The target is a carboxypeptidase regulatory-like domain protein from Bacteriovorax sp. DB6_IX. The site is a face of beta strands and their adjoining loops, where hydrophobic side chains lie beside polar and charged ones. The binder is a 115-residue nanobody.

Target sequence: MFIALFTTSLLAAPIKGKLYAETKCLKEDTGQLFIAAKSKLIYQIELPPRGSFQVDLPAGEYRVSYIMKNGCSANQTITHKNKAQSMGLKVRK

Starting nanobody: QVQLVESGGGLVQAGGSLRLSCAASGFTSIIIFMAWYRQAPGKEREWVAAITGVDGLTKYADSVKGRFTISRDNAKNTVYLQMNSLKPEDTAVYYCYVDSDGEYWGQGTQVTVSA

The two are predicted to dock like this:
């Protein structure tokens, strides 16, 4: 009796991100970071306005957005490939 | 094509109320958050309120807390701003804003609050 084995692999690589906030944005302690693909929210992470994050994601297009209670925000669309990637977000009013 | 249609602006006496609406259509990507901004003559545009697209968390500028309420109707992709206890300093053009696969702005609706 022969058993056929199917293997699938999804390549994921880290995205490391850093938030760079204007001084006037530091009146609040935290904001919400969102990472979304076209149709799906993937991560929602509470971070300080000068915080950092790391997530593993497959290759694709992602929207990375950050918003604070004081209206300070940042957003960026990125193309992620099958290797480690760094990004920065400028948080401002 | 993406459209943001604002309505509900007008002239009101101090202490009165208005409700602004912004209907969003044509989005093929998830909406991350929706917001209202305003700009008075000779001043910079300022953020007023926001609501997150997924979990509906609301955020307000200090100057409007307790007087304004942001809400949304997910079935219609419409965001509302209920403005109560209006003051002359609330006089401005109010702009709808959407964060999705990019930034999208409405054309604005005038709110005028008379003494």
């Amino acid at each position: 009796m022969f058993i056929a084995l199917f293997t699938t692999s999804l390549l994921a690589a880290p995205i490391k991100g850093k938030l760079y906030a204007e001084t006037k944005c530091l009146k609040e302690d935290t904001g919400q970071l969102f990472i979304a693909a076209k149709s799906k929210l993937i991560y929602q992470i509470e971070l300080p306005p000068r915080g950092s994050f790391q997530v593993d994601l497959p290759a694709g297009e992602y929207r990375v957005s950050y918003i604070m209670k004081n209206g300070c925000s940042a957003n960026q669309t990125i193309t992620h490939k099958n290797k480690a990637q760094s990004m920065g977000l400028k948080v401002r009013k | 094509q993406v459209q943001l249609v604002e309505s509900g602006g007008g002239l009101v006496q101090a202490g009165g109320s208005l409700r602004l609406s912004c209907a969003a259509s044509g989005f093929t990507s998830i909406i991350i958050f929706m917001a209202w901004y305003r700009q008075a003559p000779g001043k910079e545009r300022e953020w007023v309120a926001a609501i997150t697209g997924v979990d509906g968390l609301t955020k307000y500028a200090d100057s409007v807390k307790g007087r304004f309420t942001i809400s949304r109707d997910n079935a219609k992709n419409t965001v509302y701003l209920q403005m109560n206890s209006l003051k002359p300093e609330d006089t401005a053009v109010y702009y709808c804003y959407v964060d999705s696969d990019g930034e999208y702005w409405g054309q604005g609706t005038q709110v005028t609050v008379s003494a």

Every structure and outcome here comes from computation, with nothing measured at the bench. Numbering is sequential along each chain and follows no antibody scheme.

At the start, the binder's CDR1 and CDR2 loops cover target F34, L41 and I67, while CDR3 makes polar contacts with target R63, S65 and N75. Each mutant is built from the best design so far, called the parent.

## Mutant 1: F33W

For F33W, predicted binding to the target is higher. In CDR1, phenylalanine rests against target I67. Tryptophan keeps that contact, reaches target S73 and hydrogen-bonds to target S65, so its larger ring and NH group seem to suit this partly polar patch. Binder D101 also gains a backbone hydrogen bond to target T77. F33W carries forward.

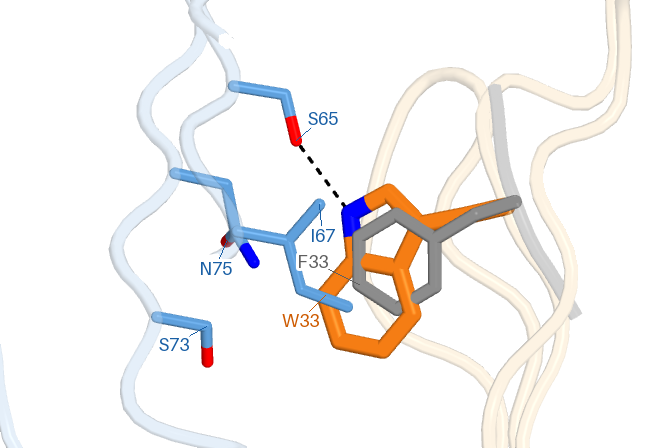
F33W, with the old side chain gray, the new one orange, and target S65, I67, S73 and N75 blue. Here and below, any dashes link polar atoms that lie close in one sampled model; the description keeps to bonds found in a majority of the models.

## Mutant 2: T52V and D55F

As a variant of the parent, T52V with D55F is predicted to be a much weaker binder. In CDR2, valine still meets target F34, but phenylalanine loses the aspartate's hydrogen bond to target Q44 and finds no lasting partner. Contacts with target L41, I67 and S73 also drop away elsewhere, suggesting a wider disturbance.

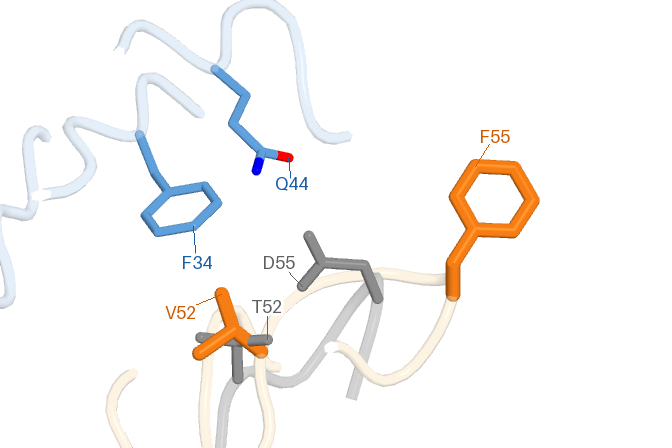
T52V and D55F beside target F34 and Q44.

## Mutant 3: T28W and I30T

As I read the prediction, T28W with I30T is a large loss for binding. In the parent's CDR1, T28 only grazes target K38, while I30 hydrogen-bonds to it backbone to backbone and lies against target K40 and L41. The mutant cannot be placed reliably. Losing isoleucine's hydrophobic bulk is one possible cause.

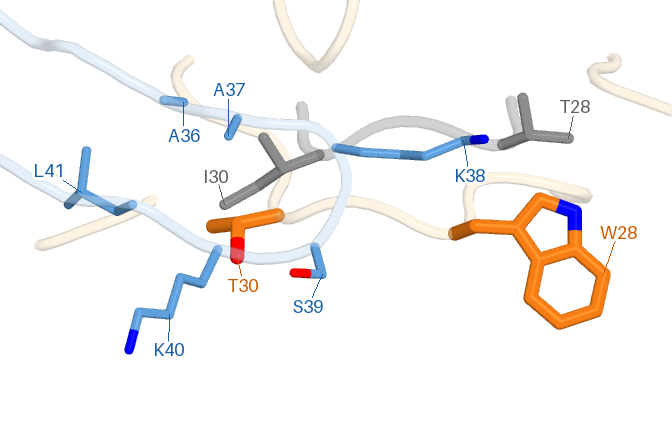
T28W and I30T with the target stretch from A36 to L41.

## Mutant 4: T28S and Y97W

Compared with the parent, the binder carrying T28S and Y97W shows a large loss of predicted affinity. Binder position 28 stays marginal. In CDR3, tryptophan still touches target N75 but loses tyrosine's hydrogen bond to it, which may matter. Binder K59 also leaves target I67 and M68.

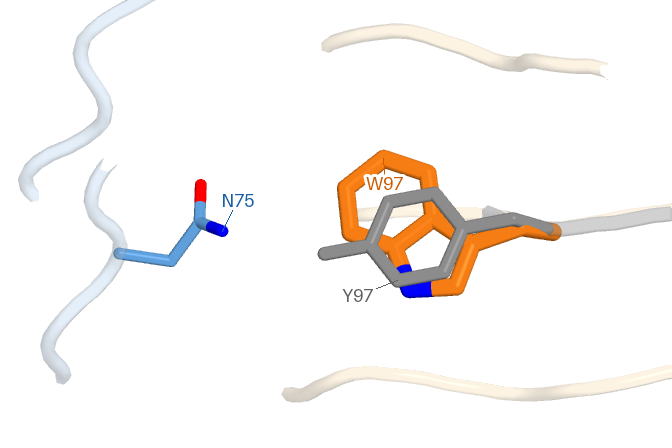
Y97W next to target N75.

## Mutant 5: D55G and D99L

D55G with D99L is expected to make the binder less potent than the parent. Glycine gives up the hydrogen bond to target Q44. In CDR3, leucine touches target R63 and N75 but cannot reproduce aspartate's salt bridge to R63 or hydrogen bond to target S65. Binder W33 gains packing, apparently too little to compensate.

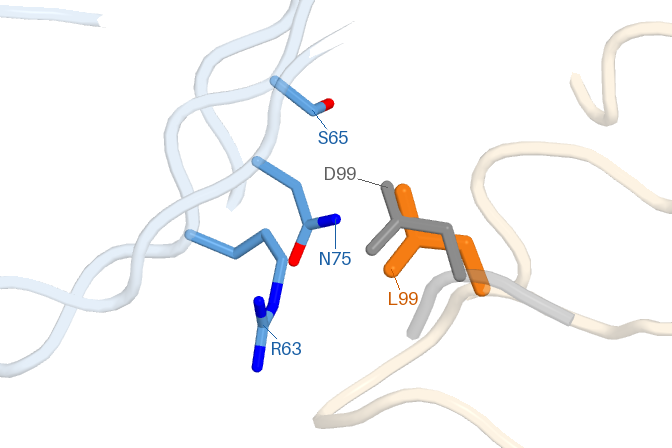
D99L among target R63, S65 and N75.

## Mutant 6: L57D and G102A

For the L57D and G102A variant, modelled binding improves. In CDR2, L57 has no stable contact and D57 only skims target Q32. In CDR3, position 102 grazes target R63 before and after. These contacts explain little, so the benefit may be indirect: new hydrogen bonds join binder K59 to target Q32 and binder D99 to target N75. Both substitutions carry forward.

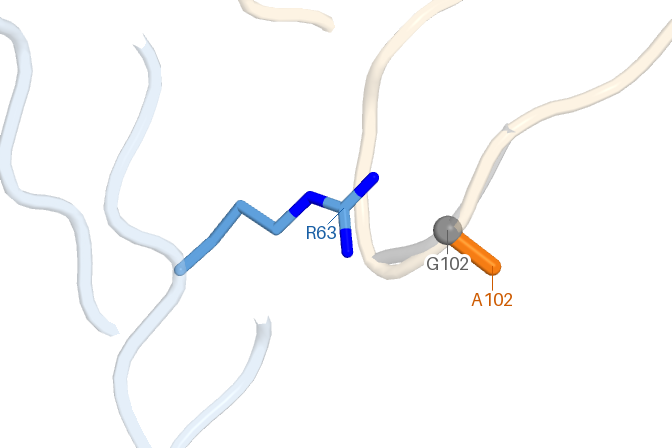
G102A near target R63.

## Mutant 7: S29F and S100A

With S29F and S100A, predicted binding is about steady. In CDR1, S29 touches target K38, and phenylalanine extends to target A36, A37 and R63 as well. Binder position 100 keeps its backbone hydrogen bond to target R63. The contacts do not explain why the added packing brings no net gain, and the parent stays.

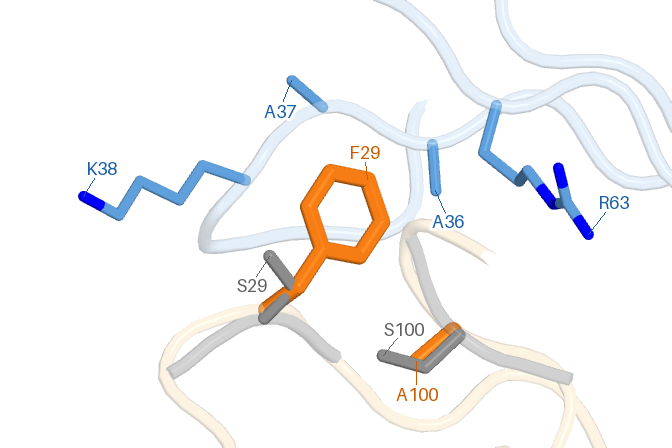
S29F and S100A with target A36, A37, K38 and R63.

## Mutant 8: T52W and S100Q

The T52W and S100Q mutant is computed to be a far weaker binder than its parent. Binder T52 normally sits against target F34, and binder S100 bonds to target R63 through the backbone. No dependable binding arrangement emerges for the mutant, perhaps because tryptophan is too large for the threonine's space.

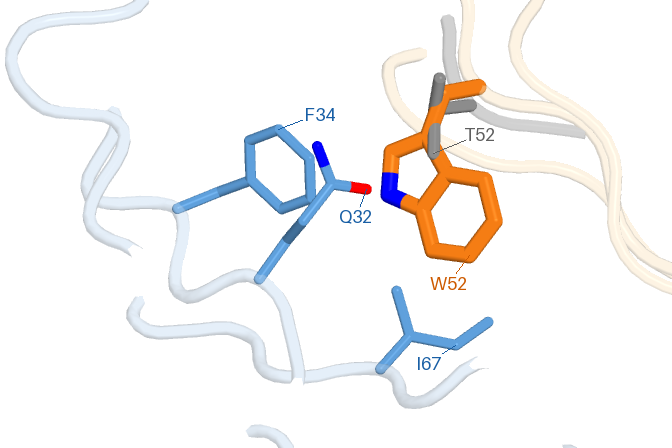
T52W laid onto the parent's pose, with target Q32, F34 and I67.

## Mutant 9: D55K and D99W

I read D55K with D99W as a large predicted loss for binding. Lysine only brushes target Q44, where aspartate makes a hydrogen bond. Tryptophan keeps hydrogen bonds to target S65 and N75 but forfeits the salt bridge with target R63. That hints that the charge matters, though neither substitution is tested alone.

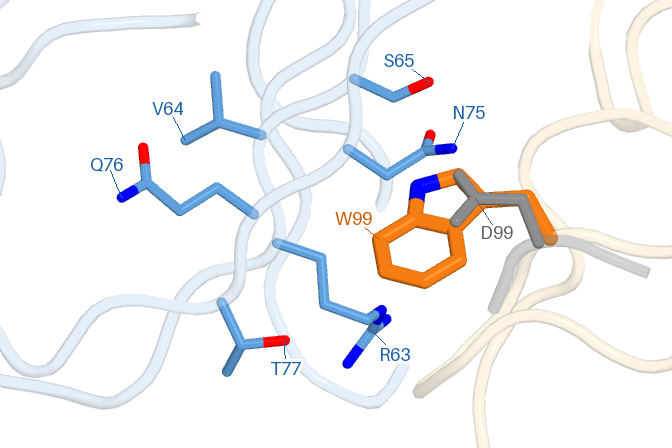
D99W with target R63, S65, N75 and T77.

## Mutant 10: I30H and W33L

Next to the parent, the binder with I30H and W33L shows a steep drop in computed affinity. The parent's I30 lies against target S39 and L41, and its W33 engages target S65, I67 and S73. The mutant's placement is uncertain, but histidine is more polar than isoleucine, and leucine lacks tryptophan's reach and side-chain hydrogen bond.

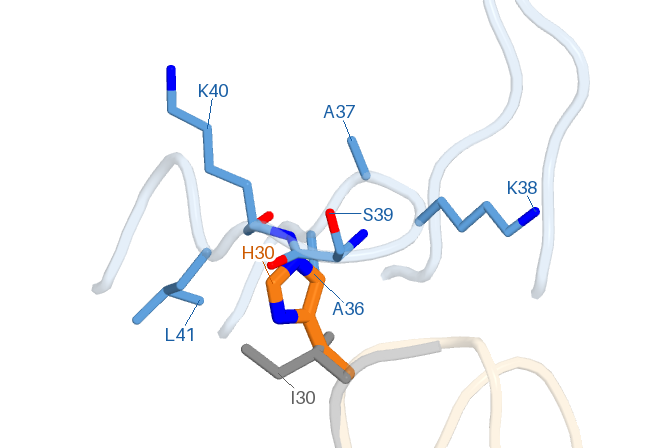
I30H beside target K38, S39, K40 and L41.

## Mutant 11: I32Q and T52W

I32Q with T52W is predicted to leave the binder far less potent. Both original side chains touch target F34, and I32 in CDR1 also meets target R63 and S65. As in the earlier T52W mutant, no trustworthy pose appears. That casts suspicion on the tryptophan without clearing the polar glutamine.

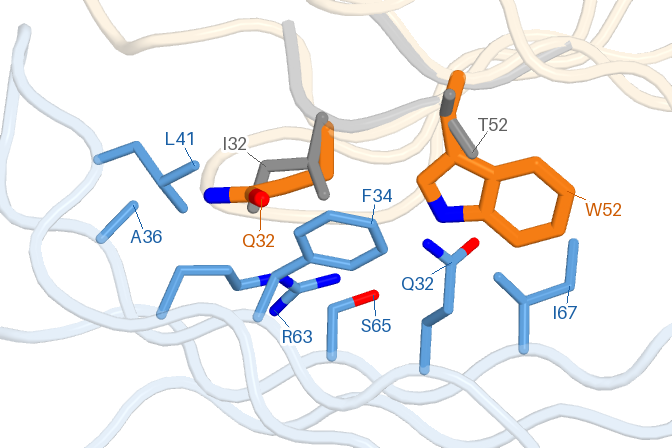
I32Q and T52W laid onto the parent's pose, with target F34, R63 and S65.

## Mutant 12: S29N and D99Y

For S29N with D99Y, modelled binding deteriorates sharply. The parent's S29 touches target K38, while its D99 ties into target R63, S65 and N75. The new contacts are too uncertain to read, although neutral tyrosine cannot supply the salt bridge.

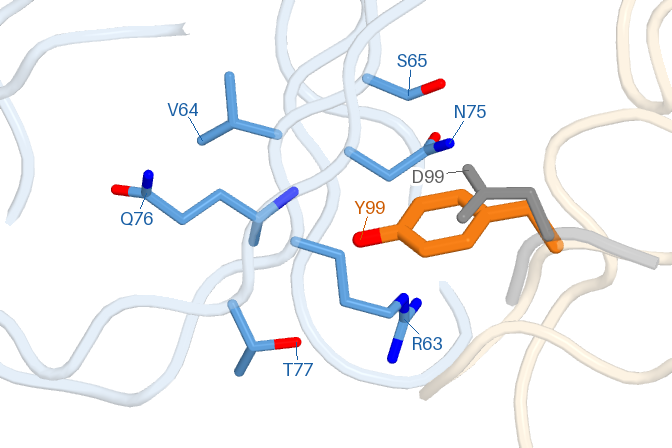
D99Y with target R63, S65, N75 and T77.

## Mutant 13: S29W and G53A

With S29W and G53A, predicted binding is higher. Where serine meets only target K38, tryptophan spreads across target A37, K38, E61, Y62 and R63, and binder I30 picks up target A36. Position 53 in CDR2 has no lasting contact either way. The broad ring is the likelier contributor, though alanine could stiffen its loop. Both substitutions carry forward.

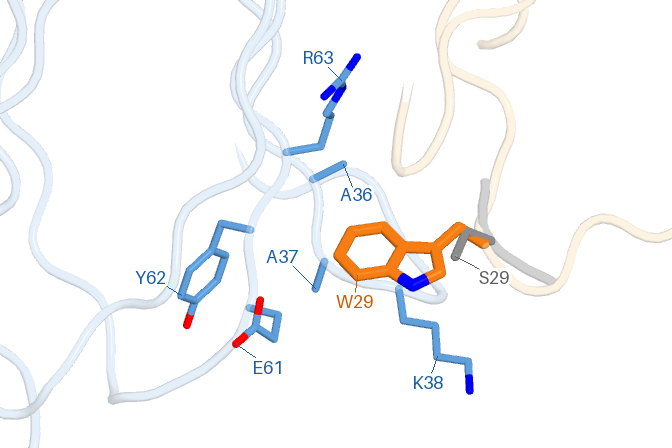
S29W with target A37, K38, E61, Y62 and R63.

## Mutant 14: W29D and D99Y

As a variant of the new parent, W29D with D99Y is modelled as a much weaker binder. Binder D29 trades broad packing for salt bridges with target K38 and R63. Binder Y99 gains a hydrogen bond to target T77 but loses aspartate's salt bridge and hydrogen bonds. The new charge pairs appear unable to cover these losses.

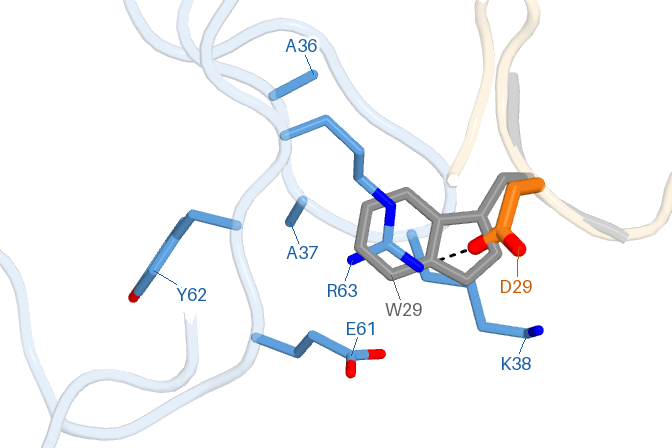
W29D with target K38, E61, Y62 and R63.

## Mutant 15: W29Y and S100R

To my eye, the prediction for W29Y with S100R is a major loss for binding. Tyrosine retains only target K38 from tryptophan's patch, suggesting that aromatic rings are not interchangeable here. Arginine keeps the backbone hydrogen bond to target R63 but brings a like charge near it, which could also hurt.

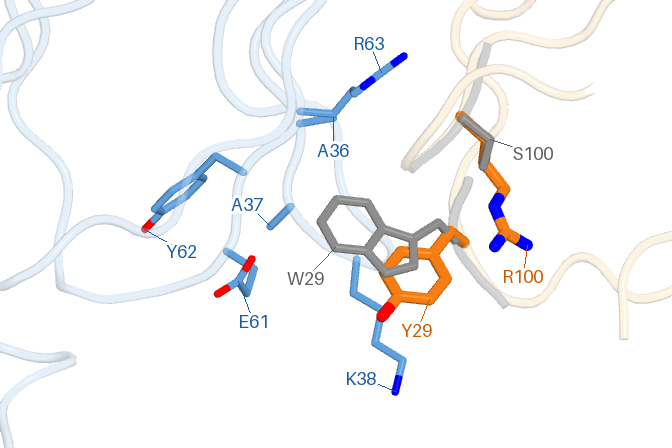
W29Y and S100R with target K38, E61, Y62 and R63.

## Mutant 16: V54N

Compared with the parent, V54N shows essentially no change in predicted affinity. This CDR2 valine touches target F34 and L41. Asparagine keeps the L41 contact and hydrogen-bonds to target Q44, while binder D55 loses its own bond there. It looks like an even exchange, and the parent stays.

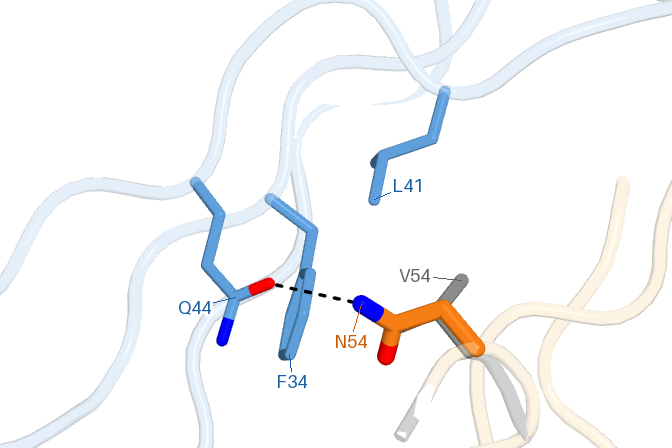
V54N among target F34, L41 and Q44.

## Mutant 17: A50L and S100L

A50L with S100L is expected to render the binder much less potent. In CDR2, L50 settles against target I67, which alanine hardly reaches, but binder K59 loses its contact there and may be displaced. Binder L100 keeps the backbone bond to target R63, while neighbouring D99 loses its hydrogen bond to target N75.

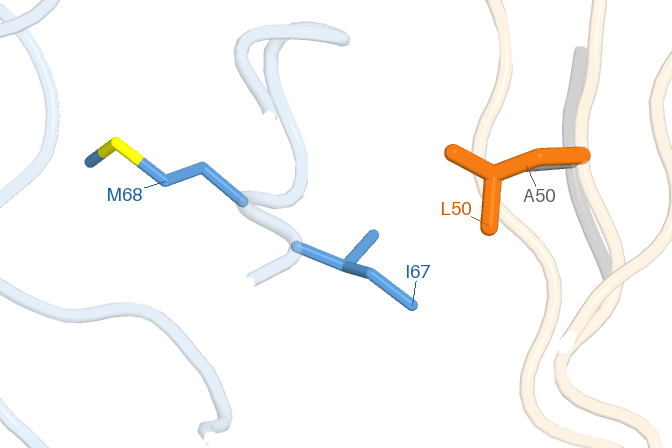
A50L beside target I67 and M68.

## The final design

The best design is mutant 13, which carries S29W, F33W, G53A, L57D and G102A. It is predicted to bind far better than the start, with a confidently modelled interface.

Final sequence: QVQLVESGGGLVQAGGSLRLSCAASGFTWIIIWMAWYRQAPGKEREWVAAITAVDGDTKYADSVKGRFTISRDNAKNTVYLQMNSLKPEDTAVYYCYVDSDAEYWGQGTQVTVSA

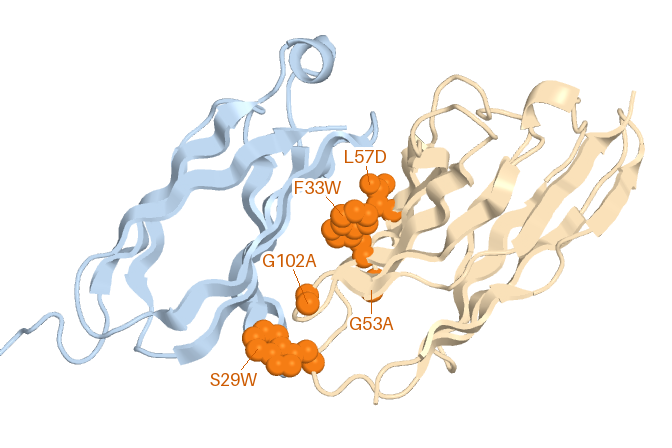
The final complex, with the target pale blue, the binder pale orange and side chains that differ from the start as orange spheres.

## What this target wants

The predictions favor a large, mostly hydrophobic CDR1. Tryptophan at binder position 33, the only gain traced to a single substitution, covers target I67 while bonding to target S65. Tryptophan at 29 spans the patch around target K38 and Y62, and isoleucines at 30 and 32 cover target L41 and F34.

In CDR3, they favor polar partners: aspartate at 99 for target R63, S65 and N75, and tyrosine at 97 for N75. In CDR2, they favor compact residues at 50 and 52, plus a hydrogen bond to target Q44 from position 55 or 54.

They lean against bulk at binder positions 50 and 52, polar replacements at 30 and 32, large side chains at 100 and any loss of the aspartate at 99. These cautions all come from paired substitutions, so the blame at any one position remains an inference.